Biochemist: A binder has to cover greasy surface without stranding charged groups away from water. How does that problem look on 6-phosphofructokinase from Bacillota?

Structural biologist: The site mixes nonpolar side chains with charged and polar ones across helices, strands and loops, so both shape and charge need matching. Every structure and binding change here is a computational prediction, not an observation.

Biochemist: The target sequence is: MKTIGLLTSGGDAPGMNAAIRAVVRSAIYYGCKVYGINRGYKGLLEEDLTEMNLSSVGDIIHRGGTILKSSRCEEFKTEEGRLKAVKILKKYKIDCLVVIGGDGSFAGAQKLSDLGFPAIGIPGTIDNDLAYTDYTIGFDTAMNTIIDCYR

The starting minibinder, 90 residues long, is: DLDEVIRNLENILKKAEKAGDKSAVKDLKNLIKFFKRKQKEKGISHSTLMAEGQKEMQKVLRKFLASGSSMELKEDLAEAVVKFFLKNLQ

This is the structural model for those sequences.
Amino acid sequence: MKTIGLLTSGGDAPGMNAAIRAVVRSAIYYGCKVYGINRGYKGLLEEDLTEMNLSSVGDIIHRGGTILKSSRCEEFKTEEGRLKAVKILKKYKIDCLVVIGGDGSFAGAQKLSDLGFPAIGIPGTIDNDLAYTDYTIGFDTAMNTIIDCYR
Amino acid sequence: DLDEVIRNLENILKKAEKAGDKSAVKDLKNLIKFFKRKQKEKGISHSTLMAEGQKEMQKVLRKFLASGSSMELKEDLAEAVVKFFLKNLQ
Repeated sequence: MKTIGLLTSGGDAPGMNAAIRAVVRSAIYYGCKVYGINRGYKGLLEEDLTEMNLSSVGDIIHRGGTILKSSRCEEFKTEEGRLKAVKILKKYKIDCLVVIGGDGSFAGAQKLSDLGFPAIGIPGTIDNDLAYTDYTIGFDTAMNTIIDCYR
Repeated sequence: DLDEVIRNLENILKKAEKAGDKSAVKDLKNLIKFFKRKQKEKGISHSTLMAEGQKEMQKVLRKFLASGSSMELKEDLAEAVVKFFLKNLQ
């Protein structure tokens, strides 16, 4: 059984709860466990994780903001903070991090992928983001590595 | 095999057509055409196919999130994107 970590990061956006629900429903469809990480990378470093199931995402798409919330995290901007994040993800046996957000959120996911931890960005904002184009090669490389490991 | 992702997108297309969401219909038809073409393409590696598919789906998802499409359609497409990604982790 694979375990997925899920967080939202960046400013509020109207699609974030829908994206959260899509991730949880898809993970359960494939028999995965999901940890919702509250308050983005800050909550990750504080080990503020809650297991999610279908009932966790019932009736949320009409709510504003994100039920996981988000917060800026200066510690995560350092390599030491990112290495700590990887250790925490491994402590909870999380196999992959799904990050919902925009520009800055995907930069964080890319940096974790550069450290060898599988991470992917899912858009949850309306901002057209050249960062998706600029970072897709890194995500594609990390994704291909994960696929090869599973074979 | 791209049958699952094509089927998921076709189901979303039916909902977009019933809703009269012309821009969503156009984008979904183009995305389905993309995957049907890739399904027939010879010599493409699995990793290249998955990377190209992920990029194209996320590009369309960004358009949906910025559009006036219903939250149901936005969620359905996000789910298809995540399912496509997670299938490659299995």

What happens with Glu75Met and Val82Gly, both in the binder's fourth helix?

Structural biologist: The starting design has no reliable placement on the target, so neither old residue has known partners. The mutant is a poorer predicted binder. It has no settled position either, leaving no contacts to explain why.

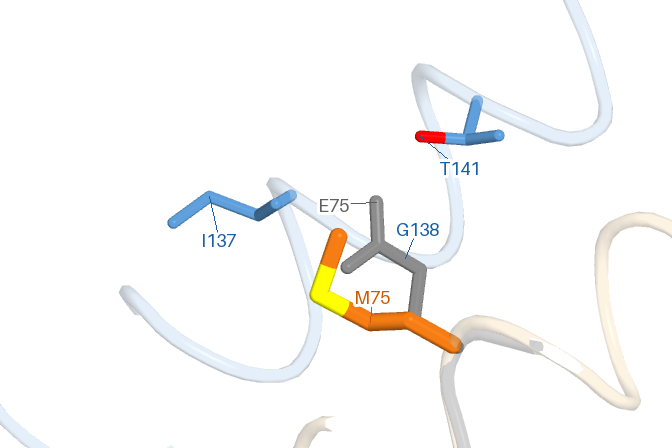
Glu75Met near target Ile137, Gly138 and Thr141, with the old side chain gray, the new one orange and target residues blue. Each close-up shows one of several predicted models, with close polar atoms joined by dashes; the text follows the consensus of the predictions, so the two can differ.

Biochemist: And Lys55Thr with Gln58Tyr, in the third helix?

Structural biologist: Again the old residues have no dependable contacts. Predicted binding is weaker, and the placement remains too uncertain to suggest a reason.

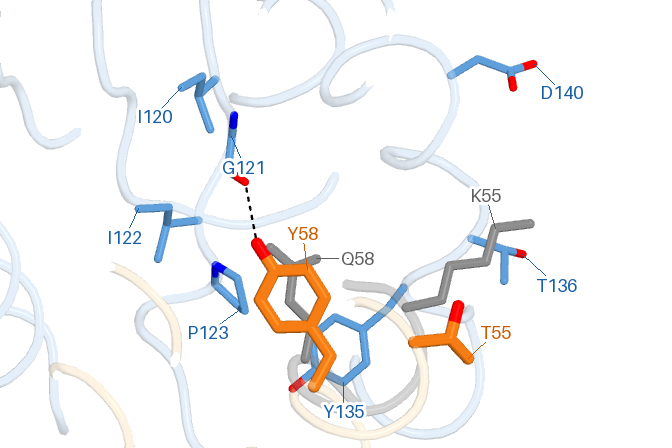
Gln58Tyr and Lys55Thr with target residues including Ile120, Pro123 and Tyr135.

Biochemist: What about Met71Leu and Lys74Ile, in the fourth helix?

Structural biologist: From the same unplaced start, this mutant is a far better predicted binder. It docks convincingly, with Leu71 against target Pro14, Ile61 and His62, and Ile74 grazing target Ala18. A more hydrophobic helix face plausibly suits that patch, though neither swap can take the credit alone. This becomes the template, the best design so far, on which new swaps are made and judged.

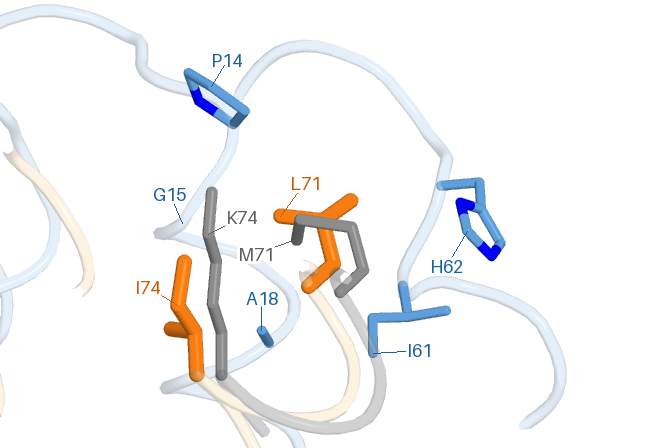
Met71Leu and Lys74Ile with target Pro14, Ala18, Ile61 and His62.

Biochemist: Val82 rests on target Val23, Ser26 and Ile122, and Leu89, in a loop, on target Cys96 and Ile146. What do Val82Lys and Leu89Met do?

Structural biologist: Predicted binding is far weaker, and the binder loses its defined position. Pushing a lysine charge among nonpolar side chains is the likelier cause, although Met89 may contribute.

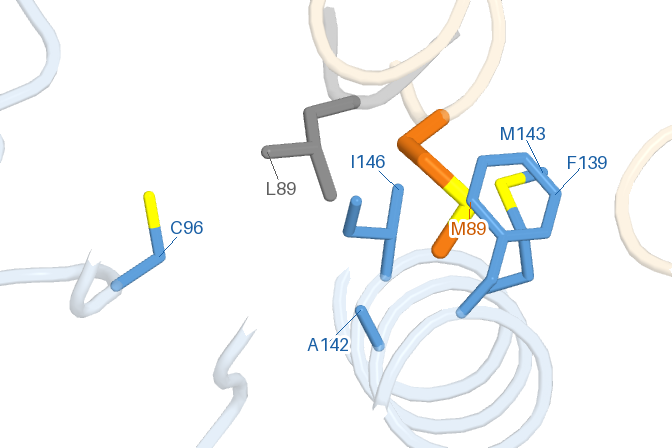
Leu89Met with target Cys96, Phe139, Met143 and Ile146.

Biochemist: Take Glu75Val and Lys83Tyr. Glu75 forms salt bridges with target Arg21 and Arg25 and also touches Ala18, Ala22 and Ile61. Lys83 lies along target Ser26, Tyr29 and Tyr30.

Structural biologist: That is a much poorer predicted binder, with no trustworthy docking. Valine cannot pair with the arginines, which may account for it, but the bulky tyrosine arrives at the same time.

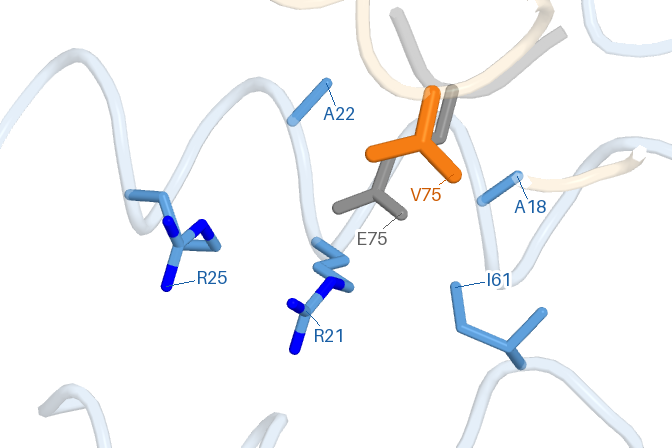
Glu75Val with target Ala18, Arg21, Ala22, Arg25 and Ile61.

Biochemist: His46, in the third helix, has no lasting contact with the target. How does His46Arg fare?

Structural biologist: Predicted binding is essentially unchanged. Arg46 finds no steady partner either, and although binder Glu75 slips off target Ile61, that seems to matter little. The template stays.

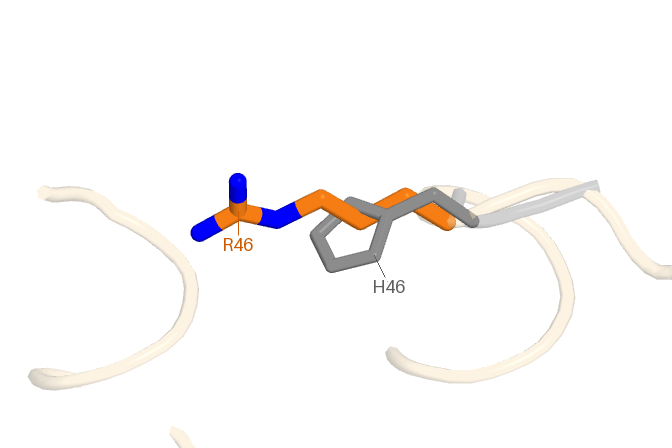
His46Arg, with no target residue near enough to draw.

Biochemist: What of Glu79Asp with Lys83Met? Glu79 touches target Ala22, pairs with Arg25 and makes a backbone hydrogen bond to Ser26, while Lys83 sits by the target's two tyrosines.

Structural biologist: Predicted binding is much weaker, and the docking becomes unreliable. Aspartate keeps the charge but has less reach, and methionine removes the charge at 83. Either could be responsible.

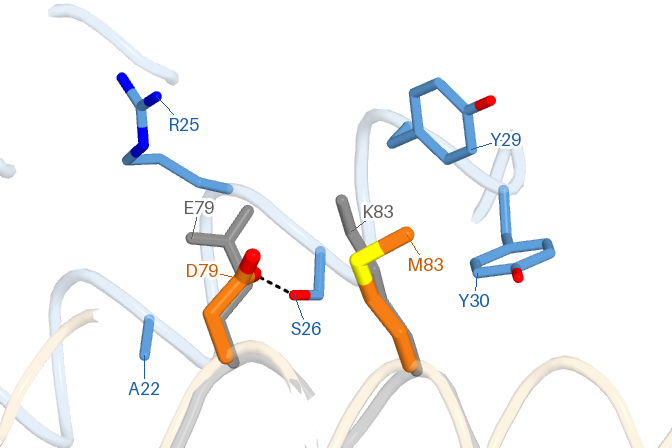
Lys83Met and Glu79Asp with target Ala22, Arg25, Ser26, Tyr29 and Tyr30.

Biochemist: Suppose that same Glu79 changes by Glu79Met, together with Leu9Ile at a first-helix position that has no steady target contact.

Structural biologist: The mutant is a better predicted binder. Met79 gives up the salt bridge but lies against target Ala22 and Arg25 and keeps the backbone bond to Ser26, while Ile9 stays off the target. Binder Gln58 gains target Pro123, Leu86 leaves target Ser26 and Ala27, and Leu89 leaves target Ile146. Length and packing may count for more than charge at 79, though Ile9 could help indirectly. Both swaps enter the template.

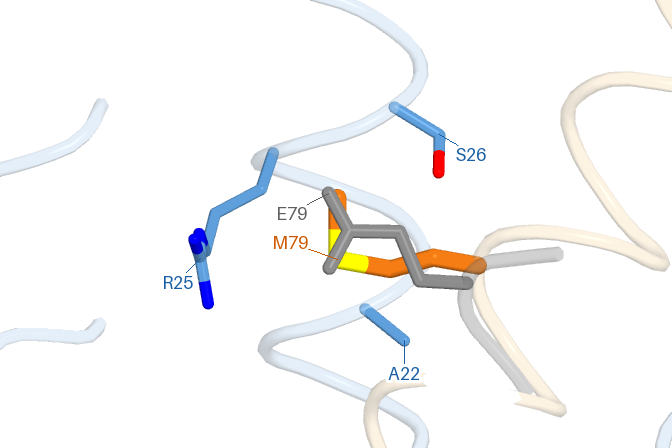
Glu79Met with target Ala22, Arg25 and Ser26.

Biochemist: Glu52, in the third helix, makes no regular target contact. What does Glu52Trp bring?

Structural biologist: Predicted binding is about the same. The tryptophan also lacks a steady partner, so its large ring presumably has nothing to cover. It is not kept.

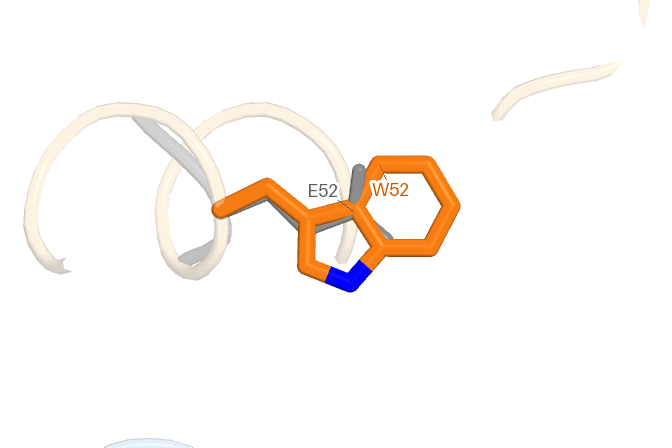
Glu52Trp, with no target residue within drawing range.

Biochemist: In the fourth helix, Phe85 meets target Cys96 and Ile120, and Leu86 meets target Ile4 and Tyr30. How about Phe85Lys and Leu86Met?

Structural biologist: This is a far poorer predicted binder, and it no longer has a credible placement. Trading a ring for a charge against the target's nonpolar strands is probably costly, but the effect of Met86 cannot be separated out.

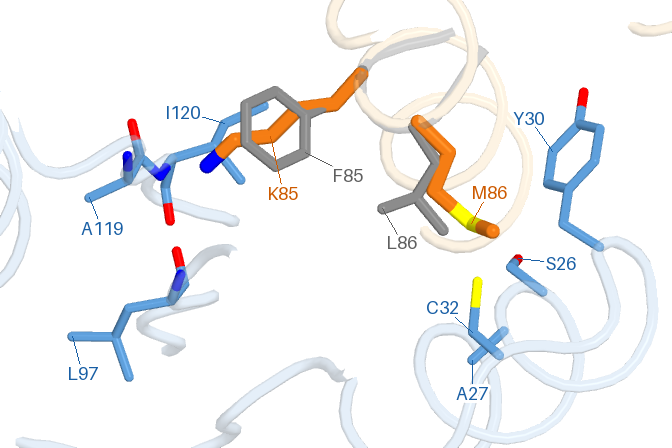
Leu86Met and Phe85Lys with target residues including Tyr30, Leu97 and Ile120.

Biochemist: And Leu71Met with Gln90Leu? Leu71 covers target Pro14, Ile61 and His62, and the terminal Gln90 just brushes target Lys2.

Structural biologist: Predicted binding holds level, so the template stands. Met71 keeps the same partners, and Leu90 settles against target Lys2 and Tyr30. Methionine seems acceptable at 71, which hints that Lys74Ile mattered in the earlier gain, although Leu90 could be masking a loss.

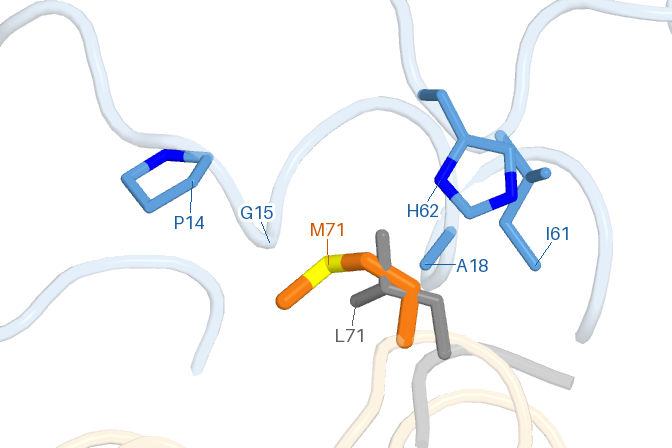
Leu71Met with target Pro14, Gly15, Ala18, Ile61 and His62.

Biochemist: Consider Leu71Phe on that same patch, with Gln54Pro in the third helix, where the glutamine only skims target Ile120.

Structural biologist: The result is weaker predicted binding. Phe71 retains target Pro14 and Ile61 but loses His62, and Pro54 meets target Phe139. A rigid ring may fit less well than leucine or methionine, and proline can distort a helix, so both are suspects.

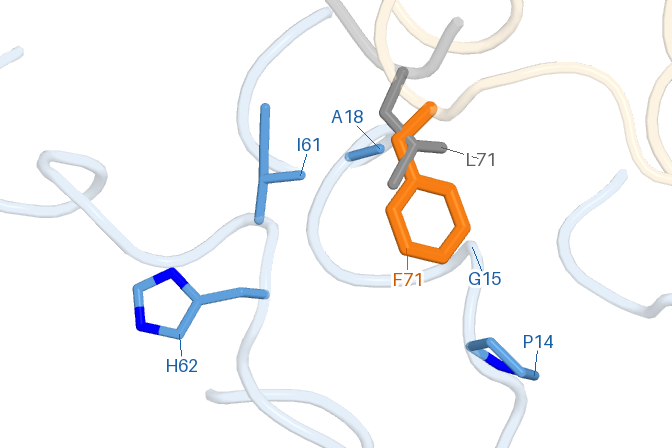
Leu71Phe with target Pro14, Ile61, His62 and their neighbours.

Biochemist: What about Glu52Asp and Leu86Phe, where Glu52 has no steady partner and Leu86 touches target Ile4 and Tyr30?

Structural biologist: It is a poorer predicted binder. Asp52 remains unengaged, while Phe86 adds target Ser26 and Ala27. Binder His46, Ser47 and Met50 reach target Ile147, Asn144 and Met143, respectively. However, binder Glu4 loses its hydrogen bond to target Tyr30, Met79 its backbone bond to target Ser26, and Val81 its contact with target Ile122. The ring may be prying its neighbours away.

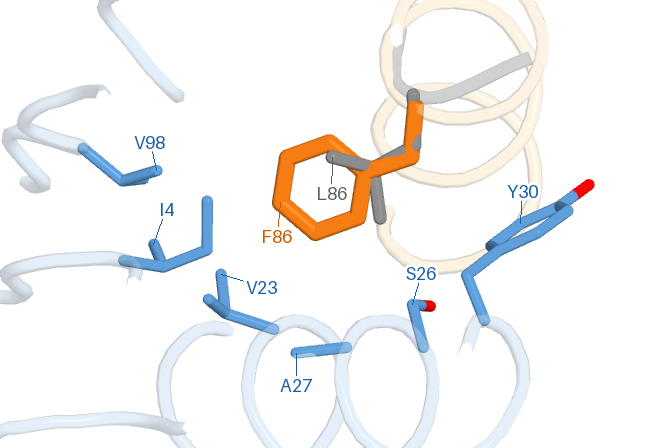
Leu86Phe with target Ile4, Val23, Ser26, Ala27, Tyr30 and Val98.

Biochemist: And Leu86Phe paired with Glu4Leu, at the first-helix glutamate that hydrogen-bonds to target Tyr30?

Structural biologist: Predicted binding is weaker here too. The binder shifts, Leu4 has no stable contact, and Phe86 touches target Ser26 and Tyr30 but not Ile4. Binder Met79 again loses its backbone bond, and both Val81 and Val82 leave target Ile122. The two mutants together suggest that phenylalanine is too bulky at 86, though neither tests it alone.

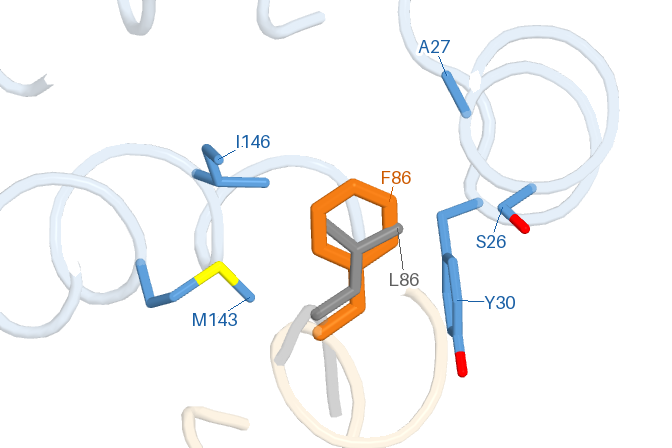
Leu86Phe with target Ser26, Ala27, Tyr30, Met143 and Ile146.

Biochemist: Leu61, in the third helix, leans on target Pro123, and Lys83 on target Ser26, Tyr29 and Tyr30. What follows from Leu61Gln and Lys83Arg?

Structural biologist: There is no appreciable change in predicted binding, and neither swap is kept. Gln61 still reaches the proline. Arg83 keeps both tyrosines but not the serine, and binder Val81 loses target Ile122. A long, positive side chain may be what suits those rings, since the mutants with tyrosine or methionine at 83 fare badly, albeit alongside other swaps.

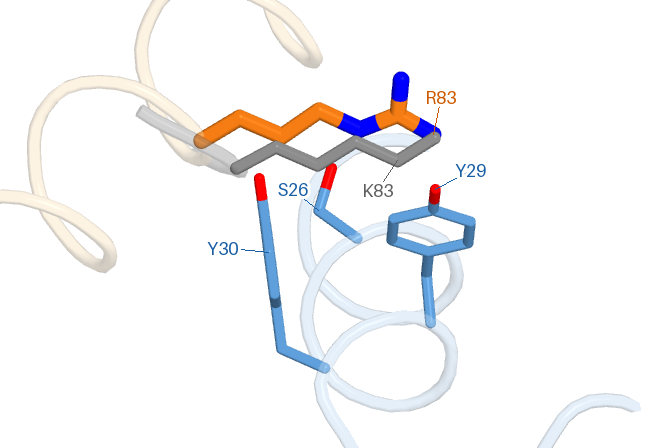
Lys83Arg with target Ser26, Tyr29 and Tyr30.

Biochemist: What does Phe85Trp do by itself, where the phenylalanine contacts target Cys96 and Ile120?

Structural biologist: It gives a better predicted binder. Trp85 keeps those partners and extends to target Val98, Pro118 and Ala119. As the only swap, it earns the credit, probably because its broader ring covers more nonpolar surface. It joins the template.

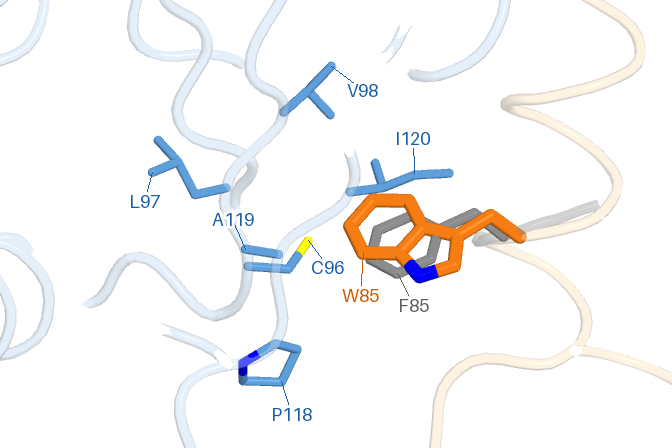
Phe85Trp with target Cys96, Leu97, Val98, Pro118, Ala119 and Ile120.

Biochemist: What if Met79Glu and Trp85Phe are made together? Met79 lies on target Ala22 and Arg25, and Trp85 spans that nonpolar surface.

Structural biologist: Predicted binding is far weaker. Glu79 regains the salt bridge to target Arg25 and the backbone bond to Ser26, and binder Lys87 picks up target Tyr30, but Phe85 reaches only target Cys96 and Ile120. The restored polar contacts apparently cannot pay for the lost packing.

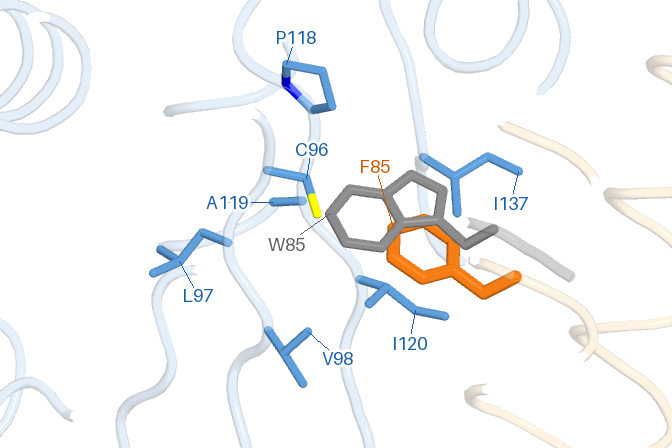
Trp85Phe with target residues including Cys96, Val98, Pro118 and Ile120.

Biochemist: How about Ala66Leu with Glu75Arg? Ala66, in the third helix, lightly touches target Ile126, while Glu75 contacts target Ala22 and bridges to Arg21 and Arg25.

Structural biologist: The mutant is a much poorer predicted binder. The binder moves, with Leu66 meeting target Thr133, and Arg75 touching target Gly15 and hydrogen-bonding to the backbone of Pro14 and Gly124. Binder Leu86 and Gln90 gain contacts with target Ser26 and Tyr30, but Leu65 loses target Gly124, and Leu71 loses target Pro14 and Ile61. Repulsion from the target's arginines is a likely driver, though the larger residue at 66 may share the blame.

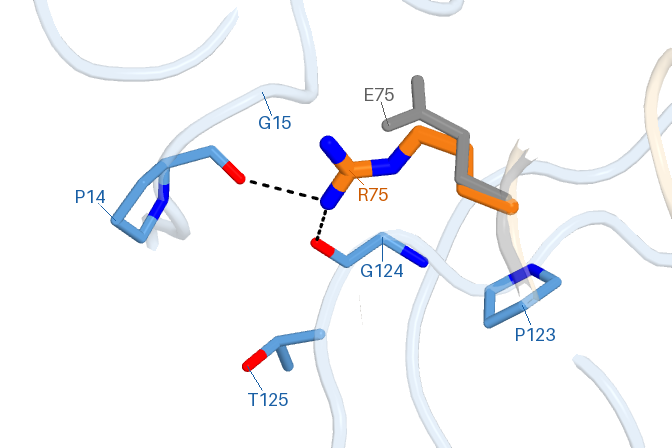
Glu75Arg with target Pro14, Gly15, Pro123, Gly124 and Thr125.

Biochemist: Which design comes out best overall?

Structural biologist: The template carrying Leu9Ile, Met71Leu, Lys74Ile, Glu79Met and Phe85Trp. It is a far better predicted binder than the start, with a confidently modelled interface.

Its sequence is: DLDEVIRNIENILKKAEKAGDKSAVKDLKNLIKFFKRKQKEKGISHSTLMAEGQKEMQKVLRKFLASGSSLELIEDLAMAVVKFWLKNLQ

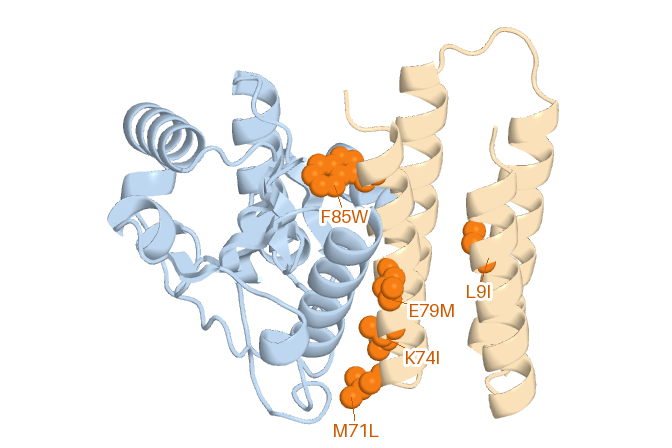
The whole final complex, with the target pale blue, the binder pale orange and side chains that differ from the start as orange spheres.

Biochemist: So what does this target want from a binder?

Structural biologist: The predictions favor a largely hydrophobic fourth helix with a few well-placed charges. The clearest preference is tryptophan at 85, over the target surface from Cys96 and Val98 to Ile120. Nearby, Val81 and Val82 cover target Ile122, Leu86 fits against target Ile4 and Tyr30, and Leu89 meets target Lys2, Cys96 and Pro118. Position 71 suits leucine or methionine by target Pro14 and Ile61, with isoleucine rather than lysine at 74, and 79 suits methionine along target Ala22 and Arg25. The favored charges are glutamate at 75, facing target Arg21 and Arg25, and lysine or arginine at 83, beside target Tyr29 and Tyr30.

The third helix supports this. Gln54 touches target Ile120, Gln58 hydrogen-bonds to the backbone of target Gly121, Leu61 and Leu65 rest on the target loop around Pro123, and Arg62 pairs with target Asp103.

Biochemist: And what should a designer avoid?

Structural biologist: The predictions disfavor lysine at 82 or 85, losing or reversing the charge at 75, phenylalanine at 71 or 86, and proline at 54, although each of those warnings rests on paired swaps. Single swaps at 46 and 52, which lack steady target contacts, bring no predicted gain. Extra bulk seems to pay only where the target offers nonpolar surface and room to reach it.